# Side-chain replacements in a minibinder against a Pichia kudriavzevii GST C-terminal domain-containing protein

The target was a GST C-terminal domain-containing protein from Pichia kudriavzevii.

Target sequence: MTLGTLYVNAQFPRNSHVLKLVRYLGLNIDIVDVREINNYAEIYALHKVPYFLGTDGFKLPEAYAVVCYLIDLSGDHGDLLGRSTKEKALNTAWYSLVNMEIIQRYGVLLSGKTQQAKDKATAELHGLLEYIDDALATREFLIGNSFTVSDLFAHDAIKTLHGLNNDFKSYTNINRYLGSCGCHPCIAPYI

Starting minibinder: SREERYRERLRALAKILTRMSRAAYAEFRRLKRAGDPKAEKVLKFLYALRKLHDMVMEVLNKHIGDAEGHYEKAREIFREILEAAKQ

Co-folded model of the target and the binder:
């Protein structure tokens, strides 16, 4: 019947890009927002999202693992993870940068205990955005001319930062890049 | 069951919409690279296809009932999208 259930909190970019992916792939899965249930800790002991639970009992945490699994399950292998060995490596590297560097500092902006920690995270986020902006000066997308899941995640993460602080909107190549991402079928319904 | 038959029709429609939107995206990129103003018309077509696809997937992913009603509405919207694209 359905392949399983994806548990998410759609407000966070680590989850929203996975939702966009599921919709784009047209997968026959159930989507449950954990804010609408009160038993999620019984489903996944670490309470993290996103989390996939297969109808066959397959348990899969971790956003990138879930992304890769859903793409493989759909049979759409070549475009969204990169095609060549180098493209796949670059997609993984950029995805990891978003997931480990940007999202962690976004977390500090949301729930950091001191203004000093938040100010440091803001400065570090500007450095990360400058790095991305410089890379995009000569590329349409992060890995080159092909859109991958790293762009899907980067789009959602950067849009979230733009919503927090207008100073994050000052990167010209990123702004053009977000427009280009908005034309992709994976993102287009949500612009 | 009747409900499940119409859910399968919605899945089939979603697959068609996905295939068409990928083709439209490829055409959009070709036209934009060529500087052809028709790129904007293709982009509007792509957006319409993707919005319809998202409506269909919402029904499927959230188990919204009345699959027949949703299918008939989606089919009519699809027809309108195709007619608009011919102009």
């Amino acid at each position: 019947m359905t392949l399983g259930t994806l548990y998410v909190n759609a407000q966070f970019p680590r989850n929203s890009h996975v939702l966009k992916l599921v919709r784009y792939l047209g997968l026959n899965i159930d989507i449950v927002d954990v804010r609408e249930i009160n038993n999620y800790a019984e489903i996944y002991a670490l309470h993290k999202v996103p989390y996939f639970l297969g109808t066959d009992g397959f348990k899969l945490p971790e956003a990138y693992a879930v992304v890769c699994y859903l793409i493989d399950l759909s049979g759409d292998h070549g475009d969204l993870l990169g095609r060549s060995t180098k493209e796949k490596a670059l997609n993984t590297a950029w995805y990891s940068l978003v997931n480990m560097e940007i999202i962690q500092r976004y977390g500090v902006l949301l729930s950091g205990k001191t203004q000093q920690a938040k100010d440091k995270a803001t400065a570090e986020l500007h450095g990360l955005l400058e790095y991305i902006d410089d890379a995009l000066a000569t590329r349409e997308f992060l890995i080159g001319n092909s859109f991958t899941v790293s762009d899907l995640f980067a789009h959602d993460a950067i849009k979230t930062l733009h919503g927090l602080n207008n100073d994050f909107k000052s990167y010209t190549n990123i702004n053009r890049y977000l427009g280009s991402c908005g034309c992709h079928p994976c993102i287009a319904p949500y612009i | 069951s009747r409900e499940e038959r119409y859910r399968e029709r919605l899945r089939a429609l979603a697959k068609i919409l996905t295939r068409m939107s990928r083709a439209a995206y490829a055409e959009f990129r070709r036209l934009k690279r060529a500087g052809d103003p028709k790129a904007e018309k293709v982009l509007k077509f792509l957006y319409a296809l993707r919005k319809l696809h998202d409506m269909v997937m919402e029904v499927l992913n959230k188990h919204i009932g009345d699959a027949e009603g949703h299918y008939e509405k989606a089919r009519e919207i699809f027809r309108e999208i195709l007619e608009a694209a011919k102009q």

All structures and changes in binding described here were computed by a model, not measured.

## Step 1: position 43

Isoleucine went in place of the binder's Leu43, which rested against target Cys183 from helix 2. As far as predicted binding went, the replacement was neutral, and the starting design remained the parent sequence. Isoleucine still met Cys183, suggesting that either hydrophobic shape served.

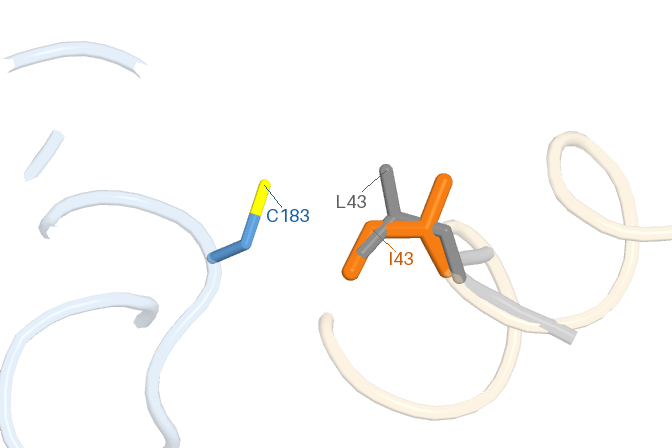
Isoleucine in place of Leu43 near target Cys183, with the old side chain gray, the new one orange and the target's residues blue. Dashes in these pictures mark polar contacts in a single prediction; some don't hold up in repeat predictions, and the text doesn't count them.

## Step 2: position 61

Glutamine went in place of Asn61 on helix 2, which hydrogen-bonded to target Arg23 and the backbone of Leu27, Ile29 and Ile31. With glutamine, the binder was predicted to grip the target better, and this became the parent sequence. Gln61 traded the bond to target Ile29 for one to the backbone of Val22 and kept the others. Its extra methylene probably placed the amide more comfortably against the target's backbone.

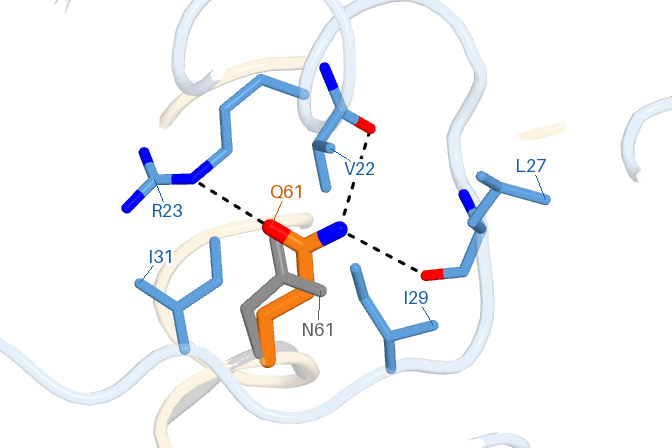
Glutamine in place of Asn61, with target Val22, Arg23, Leu27, Ile29 and Ile31.

## Step 3: positions 50 and 57

Leucines went in place of Arg50 and Met57 on helix 2. Arg50 had lain against target Pro185, Ala188 and Pro189, bonding to the Pro185 backbone, while Met57 covered target Gly26. With both in place, the modelled binder fell far short of the parent sequence. Leu50 still touched the prolines and both leucines reached target Arg23, but binder Asp54 lost target Pro189 and Tyr190. The helix may have shifted, though neither replacement could be blamed alone.

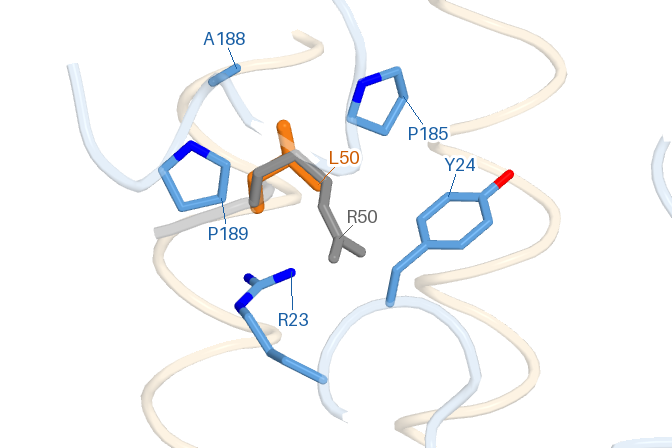
Leucine in place of Arg50, with target Arg23, Tyr24, Pro185, Ala188 and Pro189.

## Step 4: positions 33 and 46

Methionine went in place of Arg33 on helix 1, a salt-bridge partner of target Glu140, and valine in place of Leu46 on helix 2, which grazed target Cys183 and Pro185. Set against the parent sequence, this variant was a far weaker binder in the prediction. Met33 made no lasting contact, and Val46 stayed at grazing distance. The lost charge pair, the shorter side chain or both may have mattered.

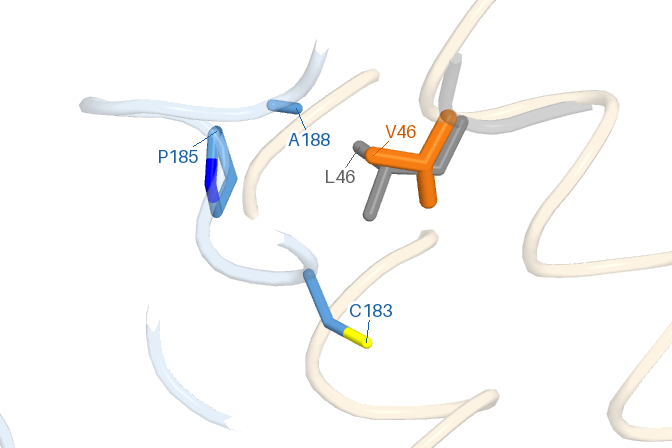
Valine in place of Leu46, with target Cys183, Pro185 and Ala188.

## Step 5: position 58

Aspartate went in place of Glu58, which formed a salt bridge from helix 2 to target Arg23. For predicted binding, this was detrimental. The bridge survived and some contacts appeared elsewhere, but binder Lys51 and Gln61 lost their bonds to the target backbone at Pro189 and Val22, respectively. Holding the bridge with a shorter acid perhaps pulled the helix out of position.

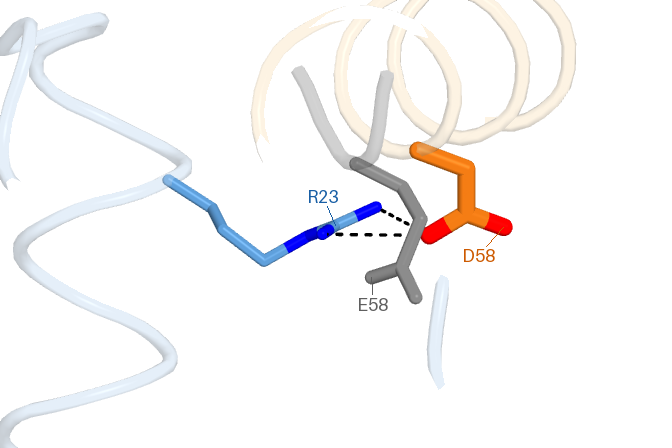
Aspartate in place of Glu58, with target Arg23.

## Step 6: position 28

Glycine went in place of Phe28, whose ring lay against target Cys183 from helix 1. With glycine, the binder's computed grip was far worse. The Cys183 contact vanished, as did binder Arg22's hydrogen bond to target Tyr24. Removing the ring probably uncovered a hydrophobic patch, and glycine may also have loosened the helix.

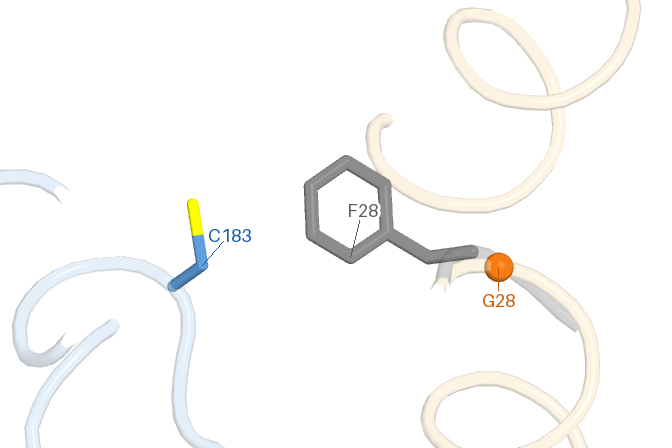
Glycine in place of Phe28, with target Cys183.

## Step 7: positions 11 and 28

On helix 1, histidine went in place of Arg11, which skimmed target Asn28, and asparagine in place of Phe28, the ring against target Cys183. With these in place, the binder was predicted to underperform the parent sequence by a wide margin. His11 remained peripheral, and the new asparagine only brushed Cys183. Given step 6, the missing ring was the likelier cause, although histidine was never tested alone.

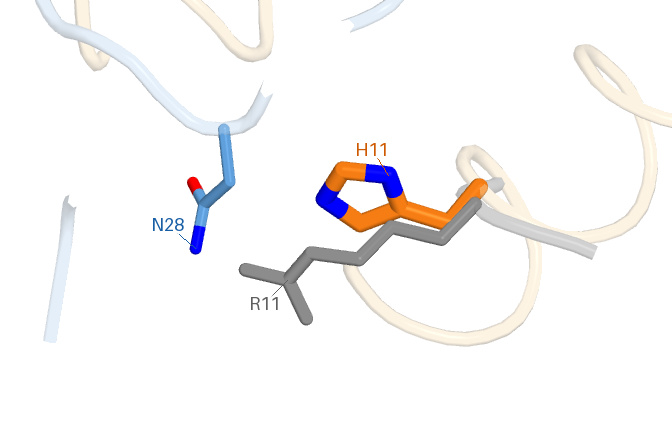
Histidine in place of Arg11, with target Asn28.

## Step 8: positions 21 and 33

Also on helix 1, aspartate went in place of Ser21, at the edge of target Pro185, and lysine in place of Arg33, the partner of target Glu140. The variant was expected to be a far weaker binder than the parent sequence. It could not be placed reliably on the target, so no contacts explained the result. Burying an acid beside proline was one possible cost, but lysine could have contributed.

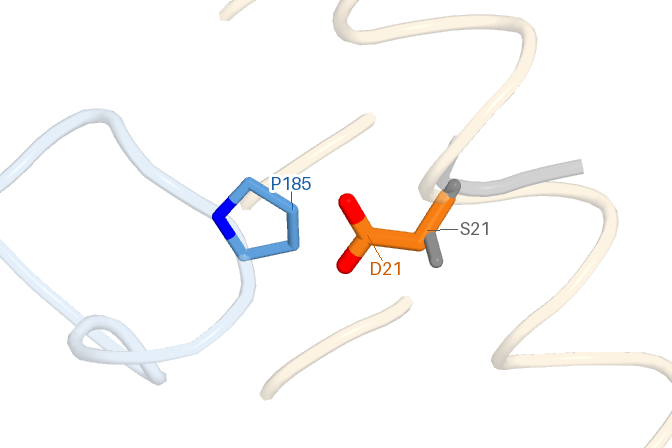
Aspartate in place of Ser21, with target Pro185.

## Step 9: positions 22 and 58

Tyrosine went in place of Arg22 on helix 1, which hydrogen-bonded to target Tyr24 and the Asp76 backbone, and tryptophan in place of Glu58, the partner of target Arg23. As far as modelled binding went, the pair was severely detrimental. Tyr22 made only glancing contacts, Trp58 made no stable ones, and binder Gln61 lost its bond to Arg23. The rings apparently could not stand in for the polar interactions, though their separate costs were unknown.

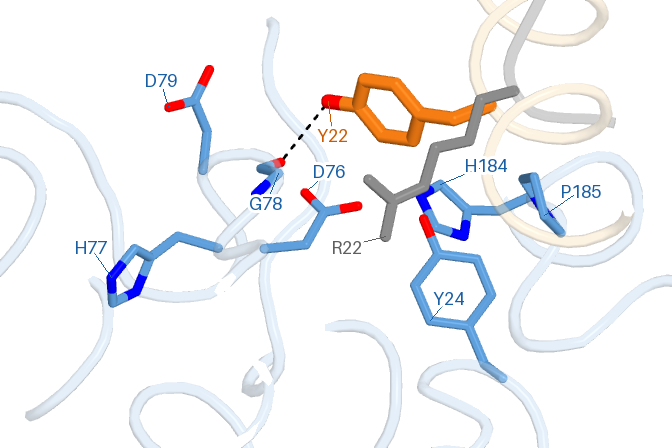
Tyrosine in place of Arg22, with target residues including Tyr24, Asp76, Gly78, Asp79 and His184.

## Step 10: position 46

Isoleucine went in place of Leu46, which lightly touched target Cys183 and Pro185. With isoleucine, the binder was predicted to grip the target worse. Its own contacts remained faint, but binder Lys51 and Asp54 lost contacts with target Pro189. Like the valine of step 4, isoleucine branches next to the backbone, which may have disturbed the seating of helix 2.

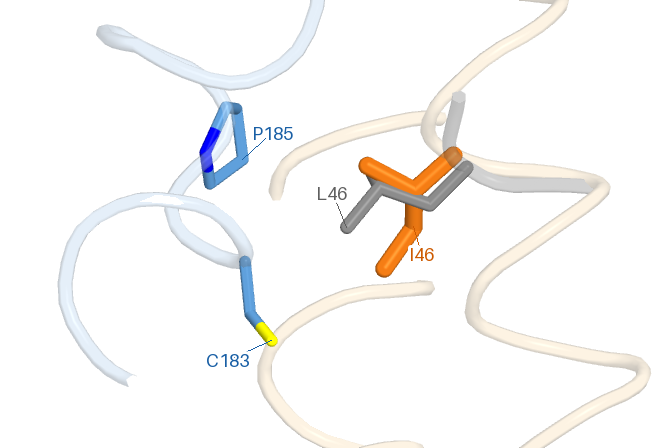
Isoleucine in place of Leu46, with target Cys183 and Pro185.

## Step 11: position 22

Glutamate went in place of Arg22, which bonded to target Tyr24 and the Asp76 backbone. With the charge reversed, the modelled binder roughly matched the parent sequence, which was retained. Glu22 hydrogen-bonded to target Tyr24 and His77, suggesting that polar reach mattered more here than the sign of the charge.

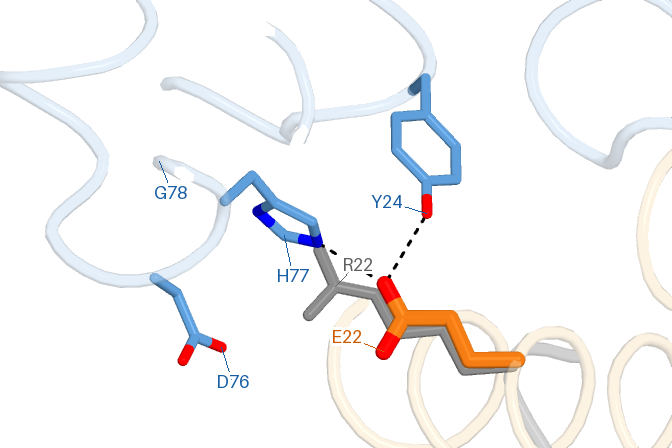
Glutamate in place of Arg22, with target Tyr24, Asp76, His77 and Gly78.

## Step 12: position 57

Asparagine went in place of Met57, which lay over target Gly26. Set against the parent sequence, this variant was computed to be a far weaker binder. Asn57 turned to target Arg23 and bonded to its backbone, while binder His53 lost target Tyr24 and Gln61 lost its bond to Arg23. Methionine probably covered the surface at Gly26 in a way that neither asparagine nor the earlier leucine could.

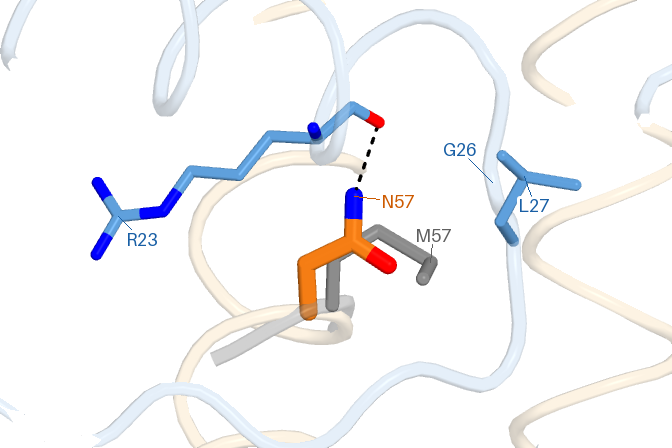
Asparagine in place of Met57, with target Arg23, Gly26 and Leu27.

## Step 13: position 53

Phenylalanine went in place of His53, which leaned on target Tyr24 from helix 2. For predicted binding, the replacement was strongly detrimental. Phe53 touched target Arg23 as well as Tyr24, but binder Lys51 and Asp54 lost contacts with target Pro189, and Gln61 with target Val22. The larger, nonpolar ring may have wedged its neighbours away.

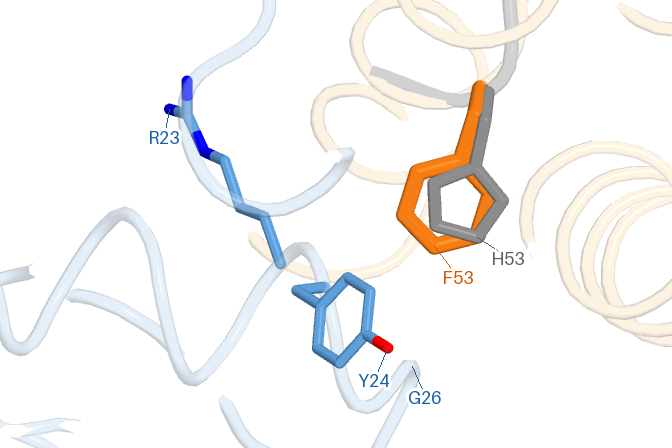
Phenylalanine in place of His53, with target Arg23, Tyr24 and Gly26.

## Step 14: position 25

Arginine went in place of Tyr25, whose ring spread across target Cys183, His184 and Pro185 from helix 1. With arginine, the binder was expected to grip far worse. No dependable bound arrangement emerged, leaving the new contacts unknown. A flexible, charged chain was presumably a poor substitute for a ring on this largely nonpolar patch.

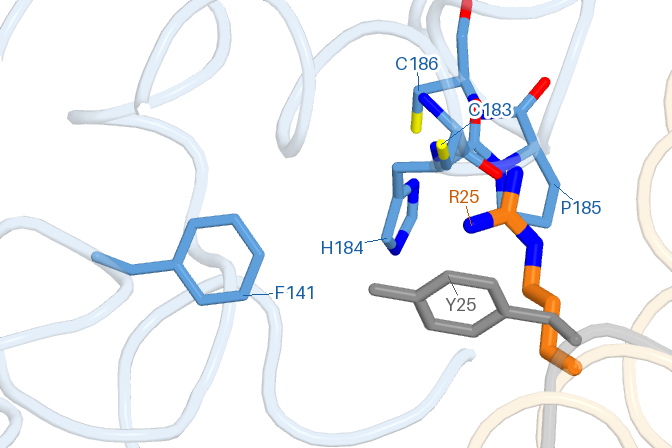
Arginine in place of Tyr25, laid onto the earlier design's pose, with target Phe141, Cys183, His184, Pro185 and Cys186.

## Step 15: position 43

Valine went in place of Leu43, a neighbour of target Cys183. With valine in place, the binder about equalled the parent sequence in the prediction, and leucine stayed. Valine, like isoleucine, still reached Cys183, so this position seemed to accept various aliphatic shapes.

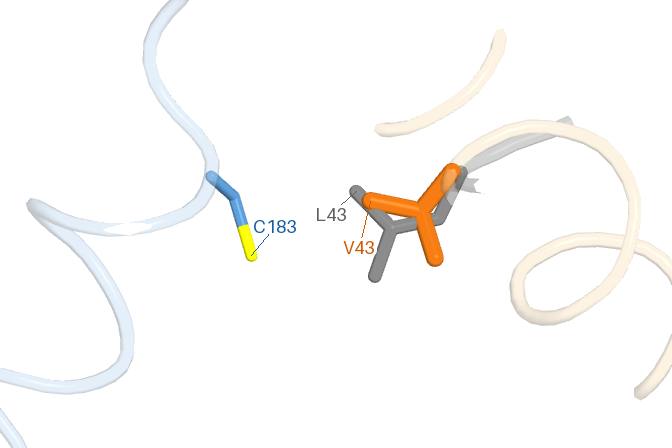
Valine in place of Leu43, with target Cys183.

## Step 16: positions 50 and 54

Alanine went in place of Arg50, which contacted target Pro185, Ala188 and Pro189, and asparagine in place of Asp54, one turn along helix 2. Asp54 had formed a salt bridge with target Arg23, touched Pro189 and hydrogen-bonded to Tyr190. Set against the parent sequence, the variant was predicted to be a far stronger binder, and both replacements were carried forward.

Ala50 touched Pro189, as did Asn54, which hydrogen-bonded to Arg23 and Tyr190. Binder Leu46 now settled on target Pro185, while binder Lys51 lay against Pro189 and bonded to the target's Ile191 backbone. Removing arginine's bulk may have let the helix sit closer to this loop, which the leucine of step 3 might not have allowed. Neither replacement was tested alone, so the credit belonged to the pair.

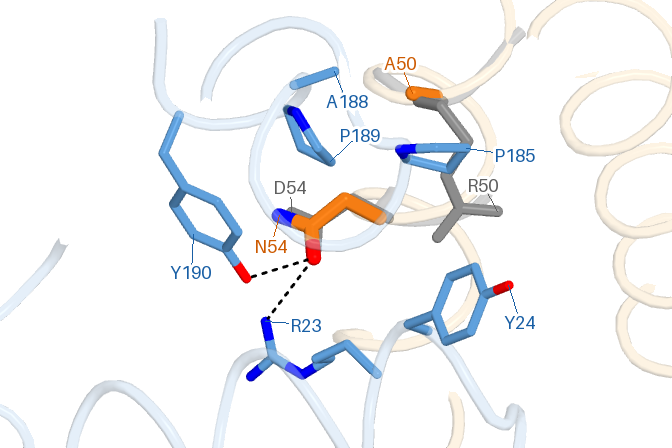
Alanine in place of Arg50 and asparagine in place of Asp54, with target Arg23, Tyr24, Pro185, Ala188, Pro189 and Tyr190.

## Step 17: position 4

Alanine went in place of Glu4, a helix 1 residue with no persistent target contact. As far as computed binding went, this was neutral, and it was not kept. Alanine made no stable contact either, probably because the position lay too far from the interface.

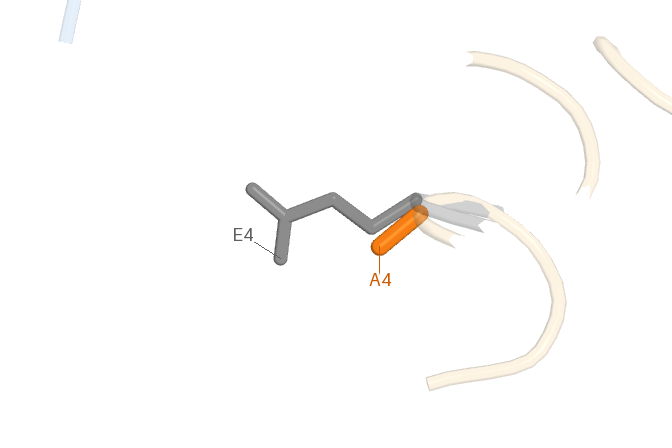
Alanine in place of Glu4, with no target residue close enough to draw.

## What the predictions favored

The best design came from step 16. It carried Ala50, Asn54 and Gln61 and was predicted to bind far better than the starting minibinder.

Final sequence: SREERYRERLRALAKILTRMSRAAYAEFRRLKRAGDPKAEKVLKFLYALAKLHNMVMEVLQKHIGDAEGHYEKAREIFREILEAAKQ

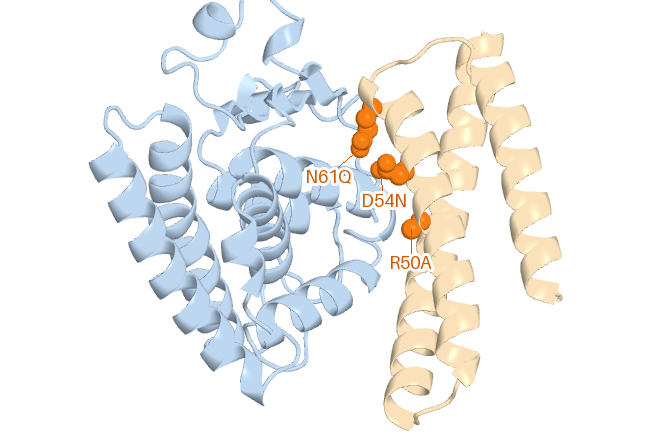
The final complex, with the target pale blue, the binder pale orange and the side chains that differ from the start as orange spheres.

On the binder's helix 1, the predictions favored aromatic rings at positions 25 and 28, over the target's patch around Cys183. Position 22 accepted a long polar residue of either charge bonded to target Tyr24.

On helix 2, they favored a small residue at 50 together with a neutral amide at 54, facing target Pro189 and Tyr190, and glutamine at 61 to reach the target's backbone. Leu46, His53, Met57 and Glu58 were each preferred to the alternatives tried, whereas position 43 took leucine, isoleucine or valine about equally.

The predictions argued against removing the helix 1 rings, branching near the backbone at 46, a larger nonpolar ring at 53, and shorter side chains at 57 or 58. Replacing binder Ser21 or Arg33 also looked risky, although that evidence came only from paired replacements.